# Exploring a nanobody interface with an Enterobacteriaceae lysozyme

Target lysozyme: MPHISSRFSSACIAFIKQWQGLSLEKYRDRQGNWVIGYGHMLTPDETLTFITPDQAEAFLLDDLNSCDMLLQNCLPELNDRFQRETLIALMFSIGHQRFYH

Starting nanobody: QVQLVESGGGLVQAGGSLRLSCAASGSTFSFTIMGWYRQAPGKQRELVATIVNNGFTIYADSVKGRFTISRDNAKNTVYLQMNSLKPEDTAVYYCRHIDLSTPGPSDYWGQGTQVTVSS

Folding the sequences together gives this model.
Amino acid sequence: MPHISSRFSSACIAFIKQWQGLSLEKYRDRQGNWVIGYGHMLTPDETLTFITPDQAEAFLLDDLNSCDMLLQNCLPELNDRFQRETLIALMFSIGHQRFYH
Amino acid sequence: QVQLVESGGGLVQAGGSLRLSCAASGSTFSFTIMGWYRQAPGKQRELVATIVNNGFTIYADSVKGRFTISRDNAKNTVYLQMNSLKPEDTAVYYCRHIDLSTPGPSDYWGQGTQVTVSS
């Protein structure tokens, strides 16, 4: 595993978990997408129905890294860590991840 | 395809105010970031202010307290209210539109509008 957790504060992670809530069983959103964990959108190749809390954590950290990489590509000038984490948290709250997985 | 039309630039005396507008056409609902950048002669382009479609804002330290970014989602338009203008605010101001909801995110820039602050 890459050192994803060292790039994000515990406060940021806790805030996102609280906003997203946790589902250990997959469910369909209004658009027909399968979702699991802390708002993780499953790809068509993923056949998971249930996950463990540890798997939900792993999905969250992968999604956080994907958001951070997207911001590095689009807003490299925004280099203040607090502002970046705040924007990543807002990306989660708006449902950002449906298109970049 | 998104097209950006800036307006509101011009010449103003130090201490004055201007309001910039940037209308985005061709944009669909998605997760978007709009903002203003500026470039003075001989300097690198720098971030001035950014707004997310839910109203969250980020400002450069040099403009904090003097500039206010706002967004009208119904008109898909972003505004930059610039108060207490200084000669060092003289630059071409560019509107930027980033759509983060698509693979290979869309990134559009306006043509720029000149702001000149005389001493």

The site is a largely hydrophobic helical surface that includes target Leu70, Cys74, Leu87, Leu90, Met91 and Ile94. Target loops add Leu75, Glu77 and Leu78, as well as Gln97, Arg98 and Tyr100. Numbering is sequential along each chain and follows no antibody scheme.

All structures and binding effects here are predictions, with no measurements behind them. Each round mutates the baseline, meaning the best nanobody so far.

## Round 1: R96Y

Nanobody Arg96, in CDR3, hydrogen-bonds to the backbone of target Cys74. Relative to the baseline, R96Y is predicted to bind worse. The variant cannot be placed reliably, but a rigid tyrosine may be unable to reproduce the bond made by arginine's flexible side chain. Arg96 stays.

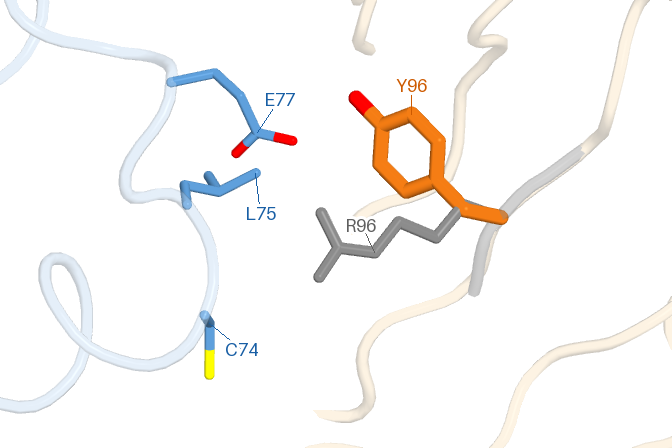
R96Y near target Cys74, Leu75 and Glu77, with the old side chain gray, the new one orange and target residues blue. The close-ups each come from a single predicted structure, whose polar contacts are dashed; the text follows the consensus of the predictions, so the two can differ.

## Round 2: F31S

Phe31 in CDR1 rests against target Met91 and Ile94. One would expect the F31S variant to bind more weakly than the baseline. Its binding mode is uncertain, though a small polar serine presumably leaves these greasy residues uncovered. The mutation is dropped.

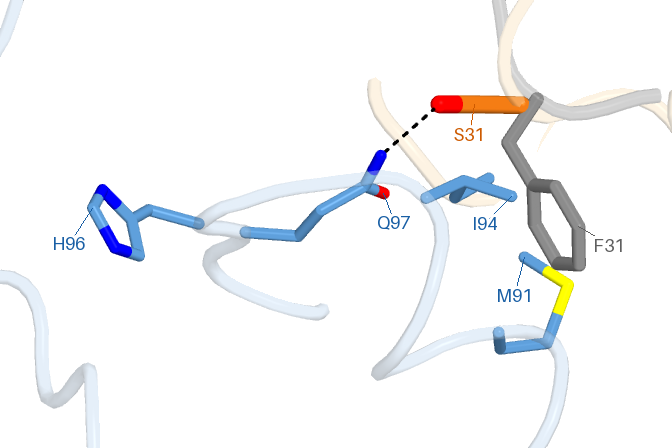
F31S with target Met91, Ile94, His96 and Gln97.

## Round 3: I58V

Ile58 in CDR2 contacts target Leu78. Once I58V is introduced, the nanobody is predicted to become a weaker binder, so isoleucine remains. No dependable structure emerges. Valine is only one carbon smaller, which suggests that reach matters here as well as hydrophobicity.

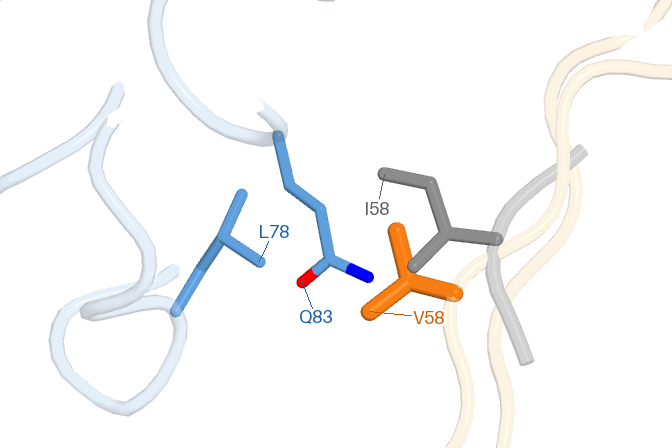
I58V with target Leu78 and Gln83.

## Round 4: T102S

Thr102 in CDR3 only grazes target Phe99. The computed binding call for T102S is essentially no change. Serine brushes target Tyr100 and His101 instead, so threonine's methyl group seems to contribute little in this design. The baseline keeps Thr102.

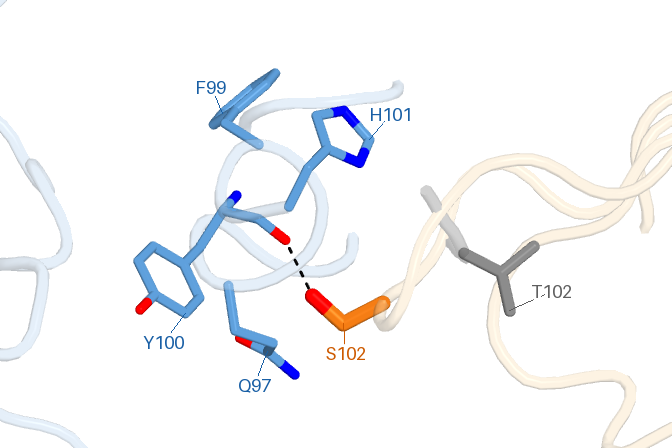
T102S with target Gln97, Phe99, Tyr100 and His101.

## Round 5: F31W/F56L/Y59F

Nanobody Phe31 covers target Met91 and Ile94. In CDR2, Phe56 lies against target Thr86, Leu87 and Leu90, while Tyr59 just reaches target Gln83. Should the nanobody carry F31W/F56L/Y59F, its affinity is predicted to fall.

The new contacts are unclear. Tryptophan could be too bulky, or leucine could cover less helix than a ring does, but the effects cannot be separated. None of the three is kept.

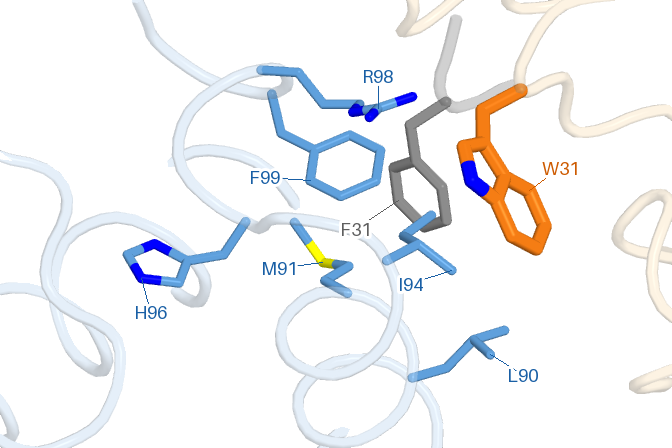
F31W with target Leu90, Met91, Ile94 and nearby residues.

## Round 6: F31G

This mutation removes the CDR1 side chain that meets target Met91 and Ile94. Relative to the baseline, F31G is predicted to bind worse, and it is set aside. There is no trustworthy model of the complex. Glycine may loosen the loop, but lost hydrophobic contact would account for both this result and the one with serine.

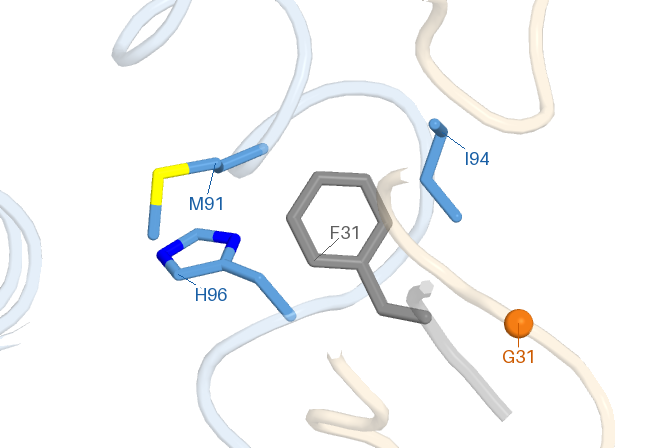
F31G overlaid on the baseline pose, with target Met91, Ile94 and His96.

## Round 7: L100F

Leu100 in CDR3 sits on target Leu70 and Cys74. One would expect the L100F variant to bind more tightly than the baseline.

Phenylalanine keeps both contacts and adds target Met91. Elsewhere, nanobody Phe31 picks up target Leu90, and nanobody Ile58 picks up target Gln83. The larger ring plausibly bridges the nonpolar surface between Cys74 and Met91, helping the other loops settle. L100F joins the baseline.

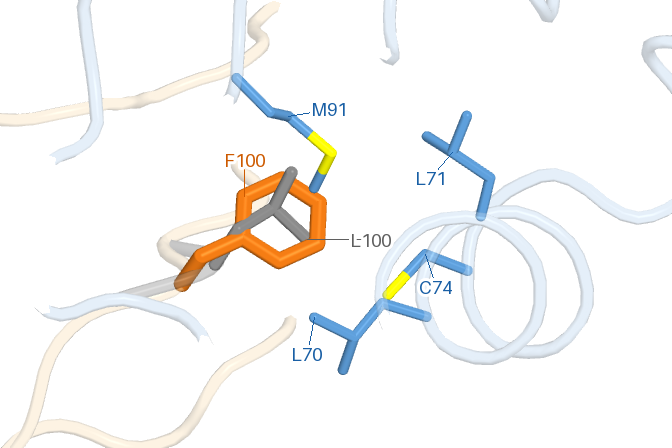
L100F with target Leu70, Leu71, Cys74 and Met91.

## Round 8: I58L/R96K/F100Y

Nanobody Ile58 now touches target Leu78, Gln83 and Leu87. In CDR3, Arg96 bonds to the target's Cys74 backbone, and Phe100 contacts target Leu70, Cys74 and Met91. With I58L/R96K/F100Y introduced, the nanobody is predicted to become a far weaker binder, and the set is discarded.

No convincing pose is found. These swaps look conservative, yet leucine moves a branch, lysine shortens a hydrogen-bond donor, and tyrosine brings a hydroxyl to a nonpolar patch. Any of them could contribute.

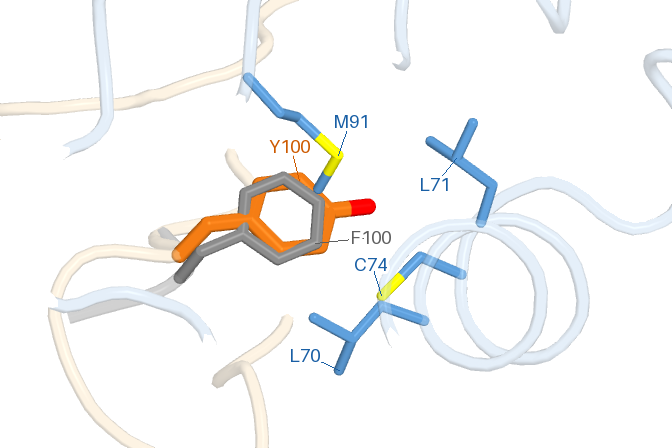
F100Y overlaid on the baseline pose, with target Leu70, Leu71, Cys74 and Met91.

## Round 9: P105Y

Pro105 in CDR3 touches target Leu70 and Cys74 in the starting design but has no consistent partner in the current baseline. The computed binding call for P105Y is a gain.

Tyrosine lies against target Leu70, Asn73 and Cys74, so its ring likely covers helix surface that proline no longer reaches. P105Y is carried forward with L100F.

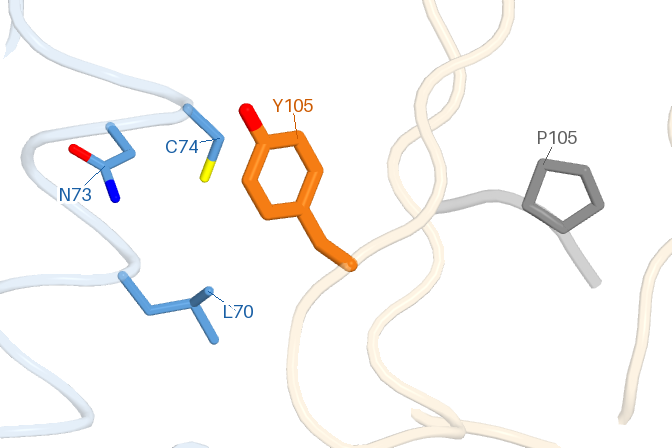
P105Y with target Leu70, Asn73 and Cys74.

## Round 10: F100I

In this baseline, nanobody Phe100 contacts target Cys74 and Met91. Should the nanobody carry F100I, its affinity is expected to drop.

Isoleucine touches target Leu70 and Met91 but misses Cys74, and nanobody Phe56 loses target Leu87. Like leucine, it seems to fill this space less well than a flat ring. Phe100 stays.

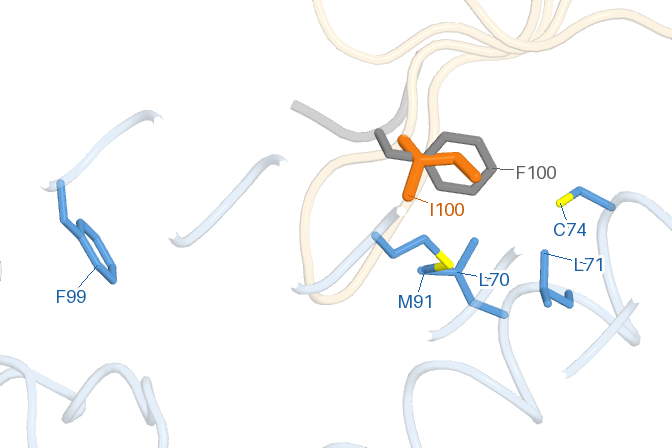
F100I with target Leu70, Leu71, Cys74, Met91 and Phe99.

## Round 11: I58L/R96P/T102D

Nanobody Ile58 meets target Leu78, Gln83 and Leu87. In CDR3, Arg96 holds the target's Cys74 backbone, and Thr102 skims target Gln97 and Arg98. Relative to the baseline, I58L/R96P/T102D is predicted to bind far worse, so it is not kept.

The bound arrangement is unresolved. Proline cannot donate arginine's hydrogen bond and may distort the base of CDR3, although the other two mutations could also be responsible.

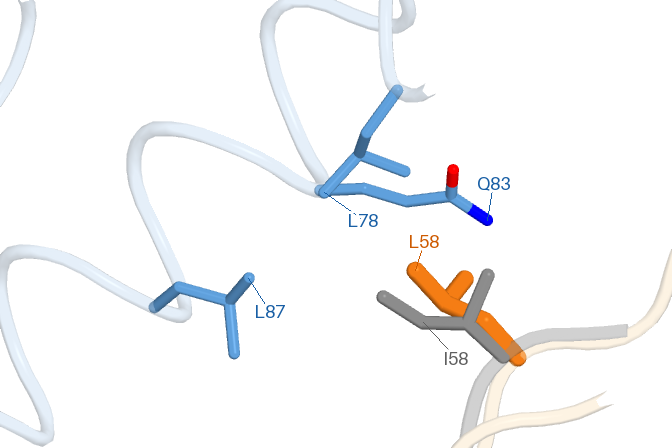
I58L overlaid on the baseline pose, with target Leu78, Gln83 and Leu87.

## Round 12: I33L/F100N/G104Y

Ile33 in CDR1 contacts target Leu87. In CDR3, Phe100 spans target Cys74 and Met91, and Gly104 lightly touches target Leu70. One would expect the I33L/F100N/G104Y variant to bind much more weakly, and the baseline stands.

Without a reliable pose, the cause is open. Asparagine gives up hydrophobic surface, leucine reshapes a contact, and replacing glycine may strain the loop.

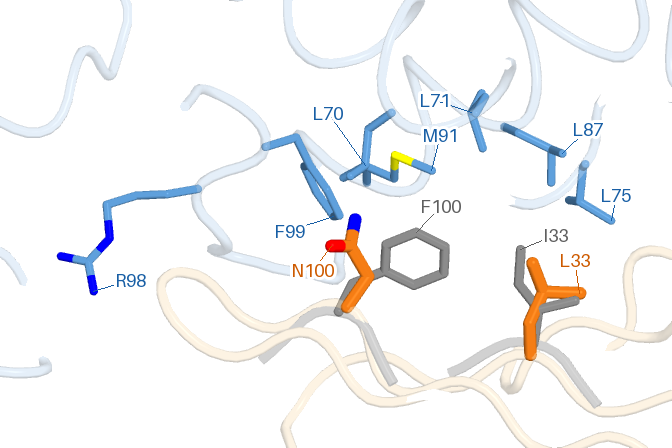
F100N and I33L overlaid on the baseline pose, with target Leu70, Leu75, Leu87 and Met91.

## Round 13: T28I/V52T/N54V

Thr28 in CDR1 has no regular target contact. In CDR2, Val52 rests on target Leu90, and Asn54 on target Leu90 and Ile94. Once T28I/V52T/N54V is introduced, the nanobody is predicted to become a tighter binder.

Ile28 still lacks a steady partner, Thr52 only brushes target Leu87 and Leu90, and Val54 retains both of asparagine's contacts. Nanobody Phe56 gains target Gln83. Valine plausibly suits its aliphatic neighbors better than a polar amide does, but no variant isolates that effect. All three mutations enter the baseline.

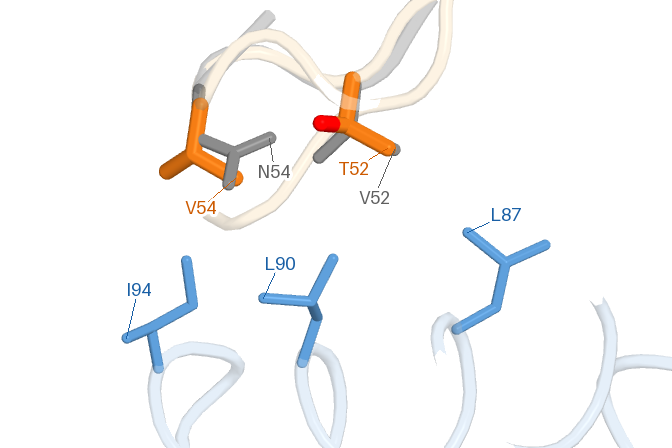
N54V and V52T with target Leu87, Leu90 and Ile94.

## Round 14: Y105R

Nanobody Tyr105 now leans on target Asn73 and Cys74. The computed binding call for Y105R is a loss. Arginine keeps only the Cys74 contact, suggesting that a flexible charged chain covers this helix less well than a ring. Tyr105 remains.

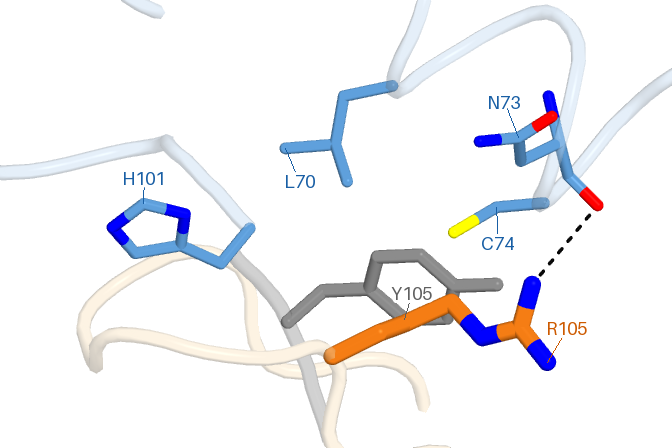
Y105R with target Leu70, Asn73, Cys74 and His101.

## Round 15: F100R

Nanobody Phe100 contacts target Cys74 and Met91, and its backbone now hydrogen-bonds to target Gln97. Should the nanobody carry F100R, its affinity is predicted to fall sharply.

No clear binding mode emerges. Burying a charge in this nonpolar patch is probably costly, which would fit a larger loss than isoleucine causes. The baseline is unchanged.

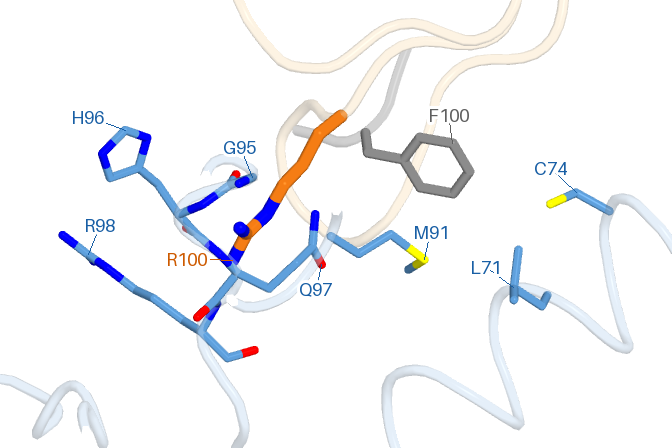
F100R overlaid on the baseline pose, with target Leu71, Cys74, Met91 and Gln97.

## Round 16: F31I/I98N/T102S

Nanobody Phe31 covers target Leu90, Met91 and Ile94. In CDR3, Ile98 sits on target Cys74 and Leu75, while Thr102 now presses against target Gln97 and Arg98 and hydrogen-bonds to the Gln97 backbone. Relative to the baseline, F31I/I98N/T102S is expected to bind far worse, and it is dropped.

The variant's contacts cannot be assigned. Losing the ring at 31 and making 98 polar are both plausible causes. T102S cannot be cleared by round 4, because threonine is more engaged in this baseline.

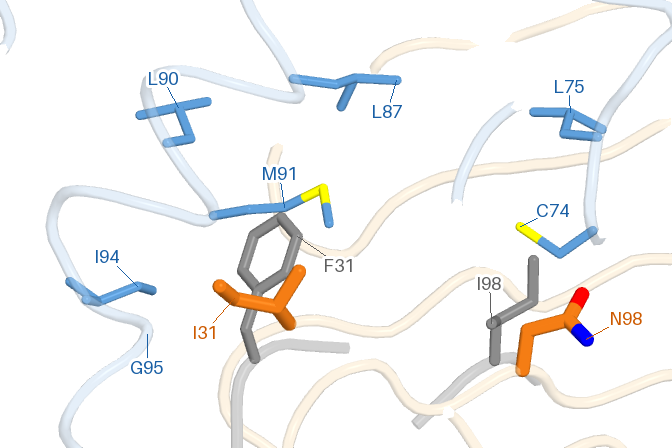
F31I and I98N with target Cys74, Leu75, Leu90, Met91 and Ile94.

## The overall best design

Final nanobody: QVQLVESGGGLVQAGGSLRLSCAASGSIFSFTIMGWYRQAPGKQRELVATITNVGFTIYADSVKGRFTISRDNAKNTVYLQMNSLKPEDTAVYYCRHIDFSTPGYSDYWGQGTQVTVSS

It carries T28I/V52T/N54V/L100F/P105Y and is predicted to bind far better than the starting design. Confidence in its modelled interface is moderate.

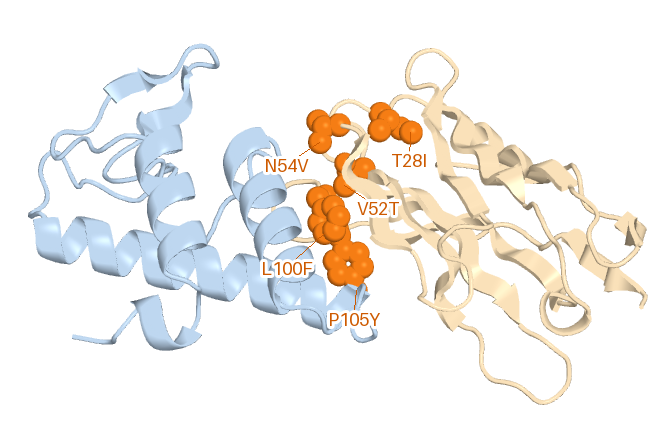
The final complex, with the target pale blue, the nanobody pale orange and the mutated side chains as orange spheres.

## What this target wants from a binder

The predictions favor broad hydrophobic coverage of the helices. Single mutations support three nanobody aromatics: Phe31 over target Leu90, Met91 and Ile94, Phe100 across target Cys74 and Met91, and Tyr105 against target Asn73 and Cys74. They also favor isoleucine over valine at 58, beside target Leu78.

Nanobody Ile33, Val54, Phe56 and Ile98 extend the modelled nonpolar face, although their positions are only varied in combinations.

Among polar contacts, the predictions favor keeping nanobody Arg96 on the target's Cys74 backbone. The final model also shows hydrogen bonds from nanobody Thr102 to the target's Gln97 backbone, and from framework Tyr37, which is never mutated, to target Glu77.

On the nanobody, the predictions argue against tiny side chains at 31, tyrosine at 96, aliphatic replacements for the ring at 100, and arginine at 105 or especially at 100. They also counsel caution with several swaps at established contacts, however conservative each one looks.